# Side-chain swaps in a minibinder against an ArsR-type protein

The target was an HTH arsR-type domain-containing protein from an unclassified Tessaracoccus.

Target sequence: MCPVKRHEIAFPPAANQLDVAAGLFRAMADPTRLLLMVALLRAELSVGELVERCGRPQSTVSRQLAVLRQAGLLTARRDGAHVHYRLTNIHVADMLTQALGHAEHLAGNLPHDHASE

Starting binder sequence: SNETPEEVARRALRTGRAADIFAFFDALDNGVSPETAQDLYEIIVEHGLESEDTDLADDLVEALYNMGYISEEQLLRYYRLVQ

Structure prediction before any mutation:
């Protein structure tokens, strides 16, 4: 009889792992921050490009980018005075994509939002 | 609150908490004088020089630049001094 193998996540998780993970989810728990992250799925973008694509004021974009960077969800690259943002890595992109994919599934099942397909 | 923009900036840099970061941006949105903007710039430079992790200082100084409170020359000076 083979023992059940624990693959990626130990039980209980490492002492601070739950706190770090909760922090990631708190940083993502805002529609504007999610919109900014979605814009970054396909391209590395500046603040000005994010303002244009997301239709949000610059102050709003800048403060939300700071929150996302502090949470480790974005990194910045600097070329002189030009700052460009990207999602930290593929794991962040995958987490976002899975969350939005499931959200799309749930939204498609809402009684008032059943589209005639 | 009776908190000055300078006190708000120092708290944001010290704590890194979302609420404190938002308070800093609220202060900027309400408008600060050129003299206050210069004081904020120097506070951010000082913090960056004293810190191993400059990520938040970078974000706040870049916000000052993007919102028109400091010049490109001042932003580049920050990078030379801190990074």
């Amino acid at each position: 009889m083979c023992p059940v193998k624990r693959h990626e996540i130990a039980f209980p998780p490492a002492a601070n792992q739950l706190d770090v993970a909760a922090g990631l989810f708190r940083a993502m728990a805002d529609p504007t921050r999610l919109l900014l992250m979605v814009a970054l799925l396909r391209a590395e973008l500046s603040v000005g490009e994010l303002v244009e694509r997301c239709g949000r004021p610059q102050s709003t974009v800048s403060r939300q980018l700071a929150v996302l960077r502090q949470a480790g969800l974005l990194t910045a690259r600097r070329d002189g005075a030009h700052v460009h943002y990207r999602l930290t890595n593929i794991h962040v992109a995958d987490m976002l994509t899975q969350a939005l994919g499931h959200a799309e599934h749930l939204a498609g099942n809402l009684p008032h939002d059943h589209a005639s397909e | 609150s009776n908190e000055t923009p300078e006190e708000v900036a120092r708290r944001a840099l010290r704590t890194g908490r979302a609420a404190d970061i938002f308070a800093f941006f609220d202060a900027l949105d309400n408008g600060v004088s050129p003299e206050t903007a210069q004081d904020l710039y120097e506070i951010i430079v000082e913090h960056g020089l004293e810190s191993e992790d400059t990520d938040l200082a970078d974000d706040l100084v870049e916000a000052l630049y993007n919102m028109g409170y400091i010049s490109e020359e001042q932003l580049l000076r920050y990078y030379r001094l801190v990074q």

All structures and changes in binding were computed, not measured.

## Candidate 1: F22A

Our calculations indicated that F22A was roughly neutral toward complex formation. In binder helix 2, F22 had rested against target R63, Q64 and V67, whereas alanine only grazed that arginine. The ring therefore seemed dispensable despite its contacts. The starting binder remained the best design so far.

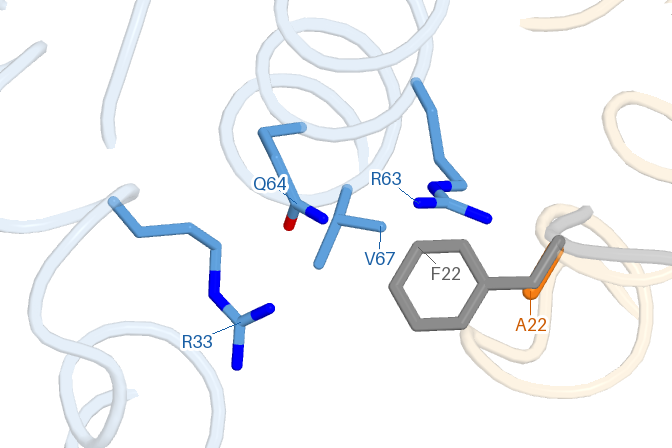
F22A, with the old side chain in gray, the new one in orange and target R33, R63, Q64 and V67 in blue. Dashes in these pictures mark polar contacts in a single prediction; the text goes by what most predictions agree on, which may be fewer bonds.

## Candidate 2: D26E

Against the best design so far, the D26E variant was predicted to bind far more weakly. D26 in helix 2 had formed a salt bridge with target R63, but glutamate found no lasting partner. Since the charge was unchanged, side-chain length probably mattered. D26 stayed.

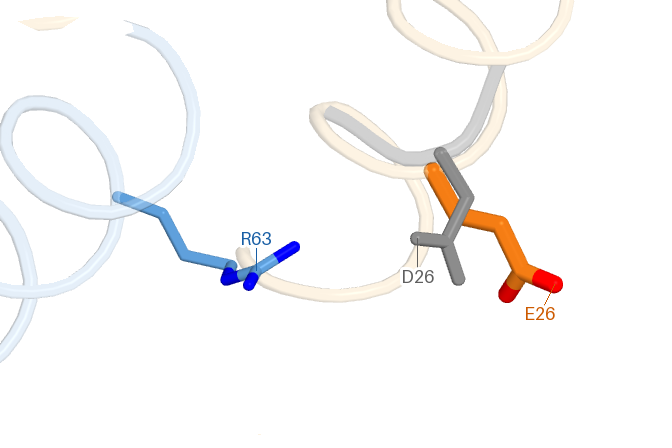
D26E beside target R63.

## Candidate 3: L56Y

L56Y in the binder was expected to lower affinity sharply. L56 in helix 4 had leaned on target Q70, and the variant could not be placed reliably on the target. Tyrosine may have been too bulky for this spot, and it was discarded.

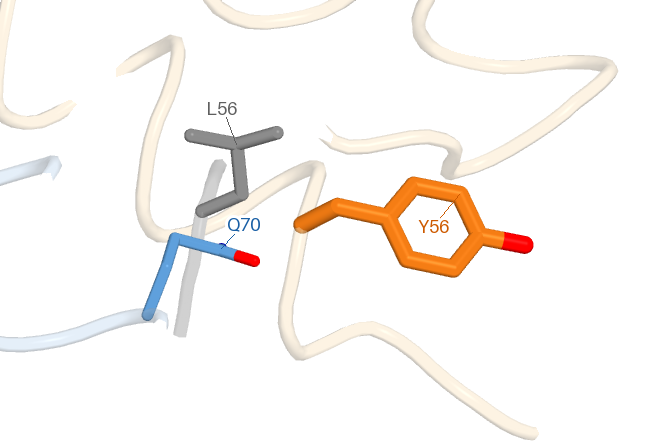
L56Y beside target Q70.

## Candidate 4: D59K

In the D59K variant, modelled binding was far weaker than in the best design so far. D59 in helix 4 had touched target A66 and formed a salt bridge with target R69. No dependable complex emerged with lysine, plausibly because a positive charge now faced the arginine. D59 was retained.

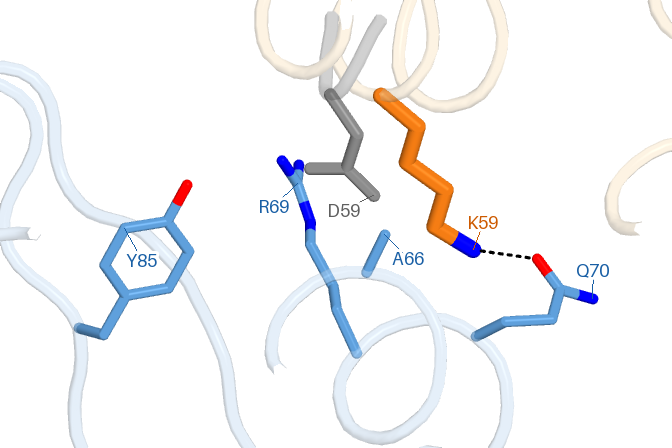
D59K with target A66, R69, Q70 and Y85.

## Candidate 5: D55S and L56N

Together, D55S and L56N rendered the binder much less sticky toward the target in the calculations. In helix 4, D55 had held target R69 through packing, a backbone hydrogen bond and a salt bridge, while L56 met target Q70. The variant's placement was uncertain. Lost charge, lost hydrophobic surface or both could have been responsible, and neither swap was kept.

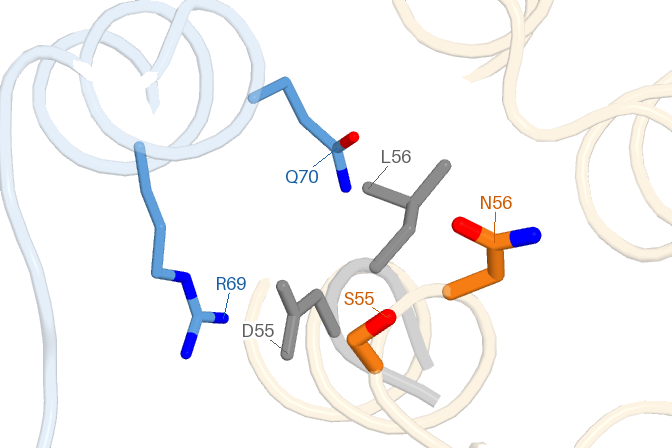
D55S and L56N with target R69 and Q70.

## Candidate 6: F25M and L75M

Assessed for binding, the F25M and L75M variant was predicted to hold far less strongly than the best design so far. F25 in helix 2 had lain against target S62 and R63, and L75 in helix 5 against target A81. Flexible methionines may have filled these spaces poorly, but there was no trustworthy structure to check. Both were dropped.

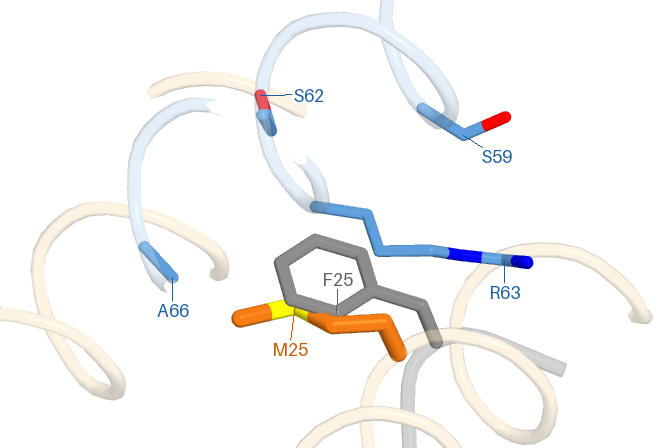
F25M with target S59, S62, R63 and A66.

## Candidate 7: E72D

Our calculations indicated that E72D strongly disfavored complex formation. E72 in helix 5 had touched target A81, and the variant had no well-defined binding mode. Aspartate has less reach, but this modest contact did not explain so large a loss. E72 stayed.

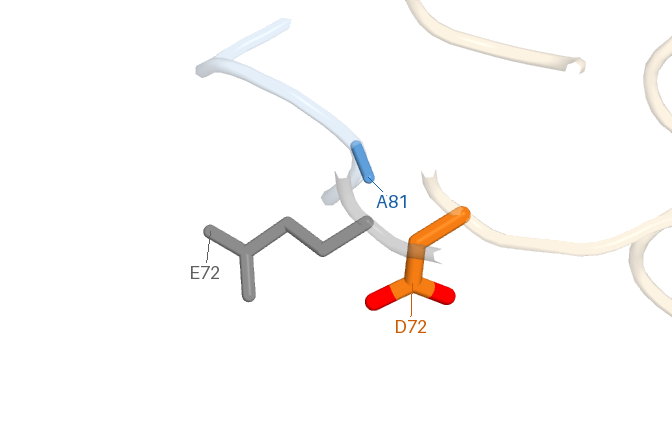
E72D beside target A81.

## Candidate 8: D26T and D29E

Compared with the best design so far, the D26T and D29E variant bound far more weakly in the model. In helix 2, T26 only brushed target R63, giving up the aspartate's salt bridge. E29 preserved its predecessor's bridge to that arginine and hydrogen bond to target S59, and added packing against the serine. The contacts cast suspicion on D26T, although it was not tested alone. The pair was rejected.

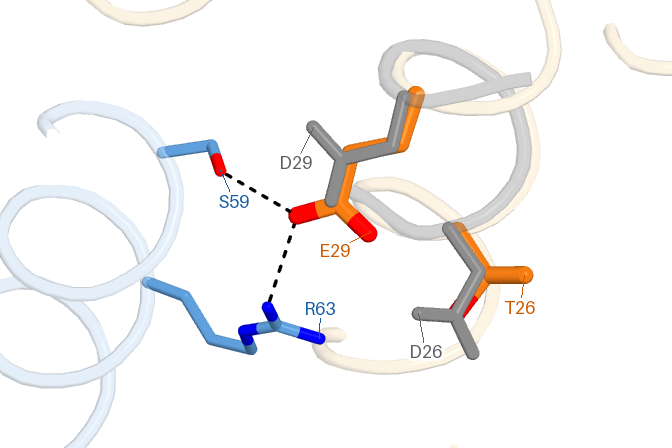
D29E and D26T with target S59 and R63.

## Candidate 9: E42R

E42R in the binder was expected to raise affinity. Neither glutamate nor arginine at this helix 3 position made a persistent contact with the target, so the interface did not explain the gain. An effect on charge interactions within the binder was one possibility. The variant became the best design so far.

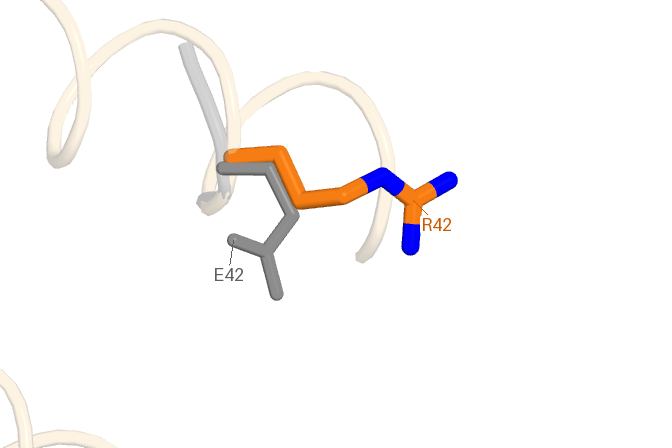
E42R, with no target residue near enough to be drawn.

## Candidate 10: D26I and Y65H

With D26I and Y65H, predicted binding was much weaker than in the best design so far. D26 in helix 2 had paired with target R63, and Y65 in helix 4 had rested on target A81. No reliable arrangement was found for the variant. Isoleucine cannot form a salt bridge, which offered a likely reason, though histidine may have contributed. Neither was kept.

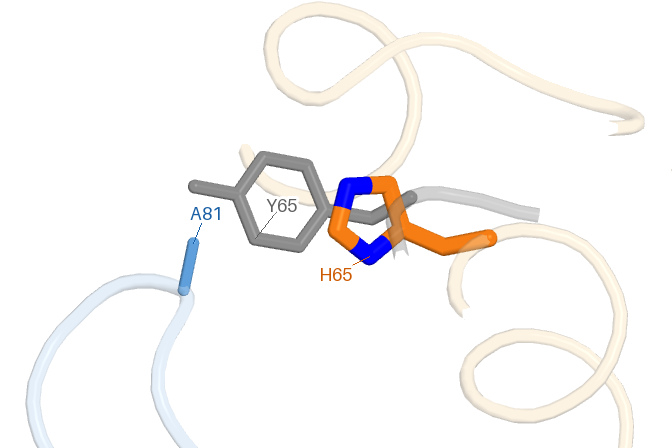
Y65H beside target A81.

## Candidate 11: F22A and E62L

F22A with E62L made the binder stickier toward the target in the calculations. In helix 4, L62 kept the glutamate's contact with target V83 but lost its salt bridge to target R78. Binder D58 also let go of that arginine, and binder Y65 left target A81. In helix 2, A22 again only skimmed target R63, while I21 settled against target A66 and V67 and binder F25 reached target S59.

Leucine plausibly suited the nonpolar valine better, and the smaller alanine may have let helix 2 resettle. F22A alone had been about neutral in the starting binder, which pointed to E62L or to the combination. Both swaps joined E42R in the best design so far.

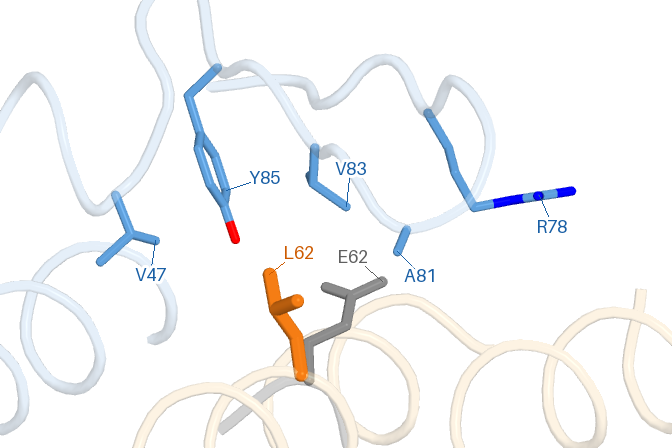
E62L with target V47, R78, A81, V83 and Y85.

## Candidate 12: N66S

When its binding was computed, the N66S variant held the target less strongly than the best design so far. Serine at this helix 4 position preserved the backbone hydrogen bond to target Q58 but lost the asparagine's packing against it, suggesting that side-chain bulk was useful here. The swap was dropped.

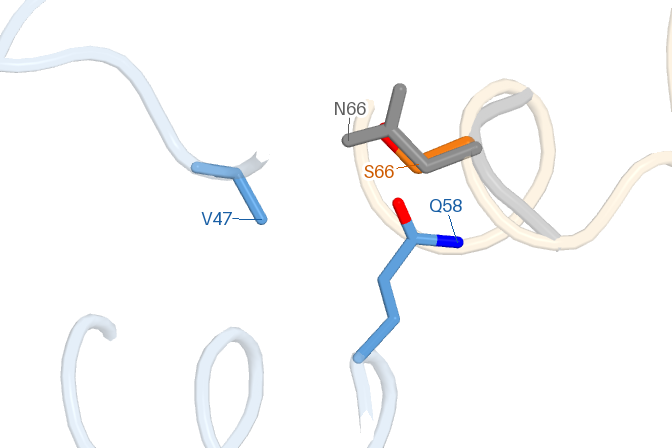
N66S with target V47 and Q58.

## Candidate 13: F25L and L56N

Our calculations indicated that F25L with L56N heavily disfavored complex formation. Binder F25 had spanned target S59, S62 and R63, and binder L56 had met target Q70. The variant could not be positioned with confidence. Both swaps reduced nonpolar surface, a possible cause, but their effects were inseparable. Neither went forward.

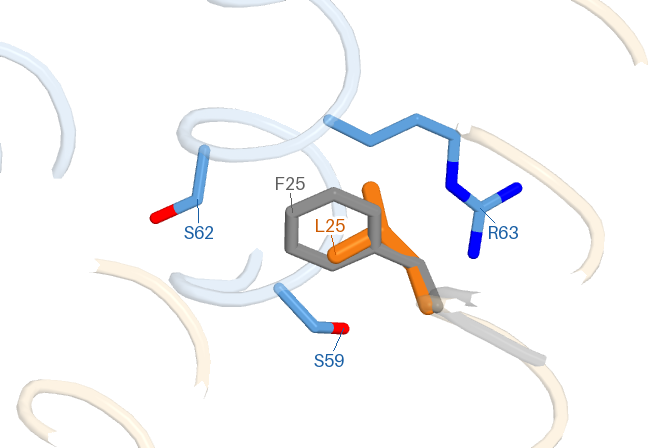
F25L, laid onto the earlier design's pose, with target S59, S62 and R63.

## Candidate 14: I21L and N30E

Relative to the best design so far, the I21L and N30E variant was predicted to bind far more weakly. In helix 2, I21 had fitted against target A66 and V67, whereas leucine merely grazed target Q70. Binder position 30 had no stable target contact before or after. Binder A18 also lost target V67, and binder D59 moved its hydrogen bond from target Y85 to target Q70. Altered branching may have unseated the helix, though the added charge could not be excluded. Both swaps were discarded.

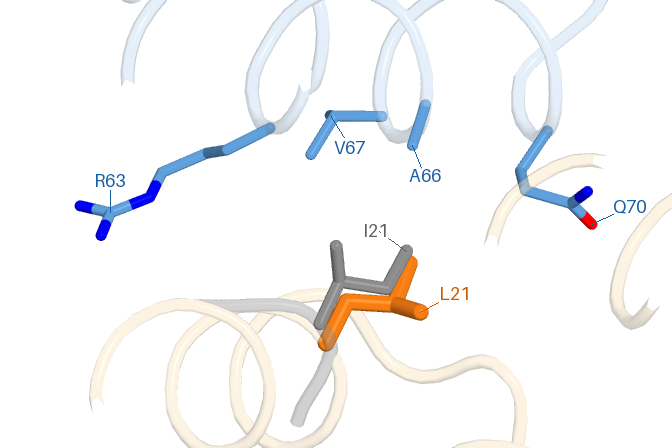
I21L with target R63, A66, V67 and Q70.

## Candidate 15: I21L and Y79W

I21L with Y79W was expected to lower affinity greatly. In helix 5, W79 kept the tyrosine's contact with target R78 and also reached target V83. However, binder L21 retained only target A66, binder A18 again lost target V67, and binder L56 left target Q70. The recurring loss at target V67 implicated I21L without isolating it. Neither swap was retained.

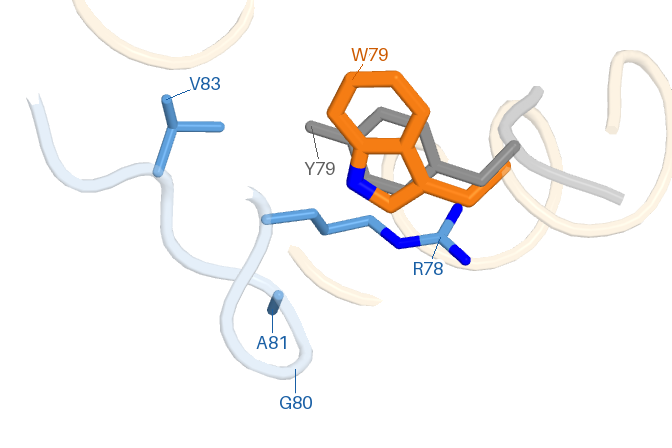
Y79W with target R78, G80, A81 and V83.

## Candidate 16: N66L

In the N66L variant, modelled binding was stronger than in the best design so far. The backbone hydrogen bond to target Q58 disappeared, but leucine still lay against that residue and now reached target V47. Together with the serine result, this suggested that nonpolar reach mattered more here than hydrogen bonding. N66L was carried forward.

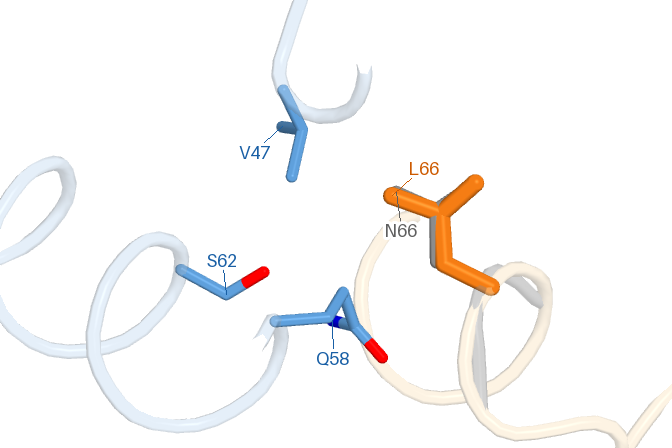
N66L with target V47, Q58 and S62.

## Candidate 17: I21N

I21N was predicted to leave the binder far less sticky toward the target. Asparagine gave up the isoleucine's packing against target A66 and V67 for a glancing contact with target Q70, and binder A18 lost target V67 as well. A polar amide probably suited this nonpolar patch poorly. I21 stayed.

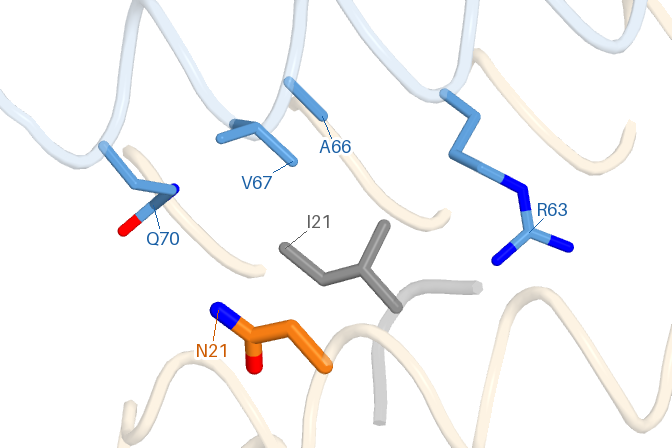
I21N with target R63, A66, V67 and Q70.

## Candidate 18: D29E and D59M

On assessment, the D29E and D59M variant was computed to bind much less strongly than the best design so far. Binder E29 kept the hydrogen bond to target S59 and gained a salt bridge to target R63. Binder M59 nestled among target L65, A66, R69 and Y85 but lost the aspartate's salt bridge to the arginine and hydrogen bond to the tyrosine. Broader packing may not have repaid those losses, although D29E, also present in an earlier losing pair, could have contributed. Both were rejected.

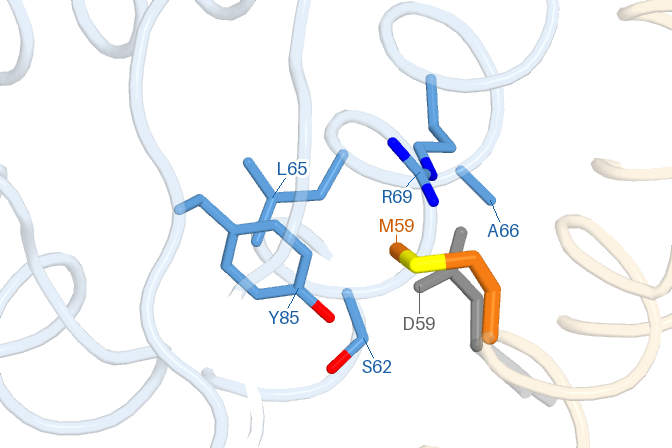
D59M with target S62, L65, A66, R69 and Y85.

## Candidate 19: I21K and Y79N

Our calculations indicated that I21K with Y79N greatly disfavored complex formation. Binder I21 had covered target A66 and V67, and binder Y79 had lain along target R78. No convincing complex was obtained. A charge on the nonpolar patch or the loss of the aromatic ring could each have hurt, and neither swap was kept.

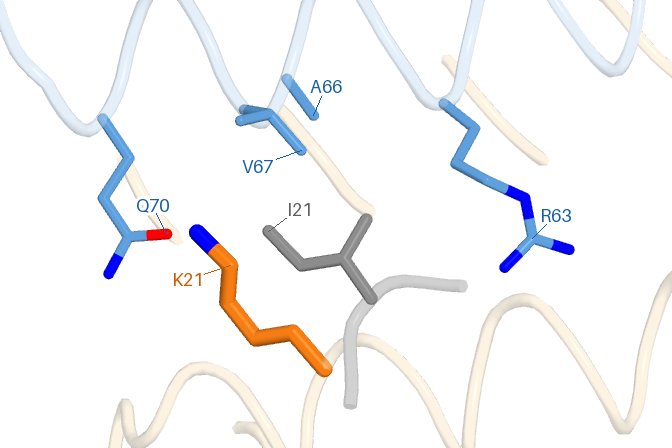
I21K with target R63, A66, V67 and Q70.

## Final design: F22A, E42R, E62L and N66L

Candidate 16 was the best overall. It was predicted to bind far better than the starting binder, with a confidently modelled interface.

Final sequence: SNETPEEVARRALRTGRAADIAAFFDALDNGVSPETAQDLYRIIVEHGLESEDTDLADDLVLALYLMGYISEEQLLRYYRLVQ

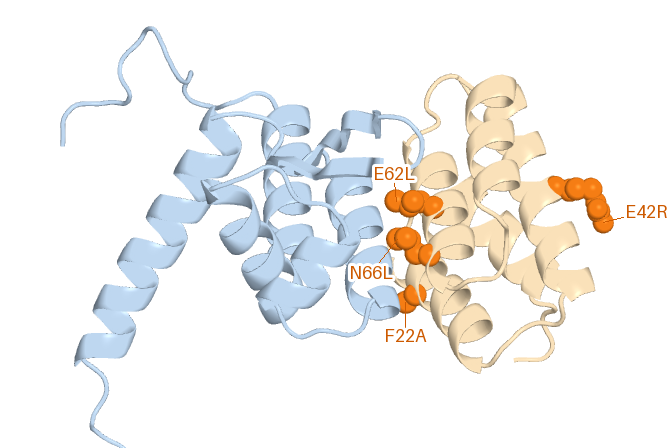
The whole final complex, with the target in pale blue, the binder in pale orange and side chains that differ from the start as orange spheres.

## What the predictions favored

The predictions favored short acidic side chains on the binder at D26, facing target R63, and at D55 and D59, facing target R69. Binder D59 also hydrogen-bonded to target Y85, as binder D29 did to target S59.

Elsewhere they favored well-fitted nonpolar side chains: I21 on target A66 and V67, F25 across target S59, S62 and R63, L56 on target Q70, L62 on target V83, and L66 on target V47 and Q58. From helix 5, E72, L75, L76 and Y79 covered target R78, G80 and A81. Binder position 22 needed no ring, and arginine was preferred to glutamate at binder position 42 for reasons the contacts did not reveal.

Single swaps argued against lengthening binder D26, shortening E72, reversing the charge of D59, enlarging L56 to tyrosine, making I21 polar or placing serine at position 66. Paired swaps suggested, less firmly, preserving the rings of F25 and Y79 and the branching of I21. Overall, the predictions favored a close match in shape and charge, and neither a chemically similar replacement nor added contacts ensured tighter predicted binding.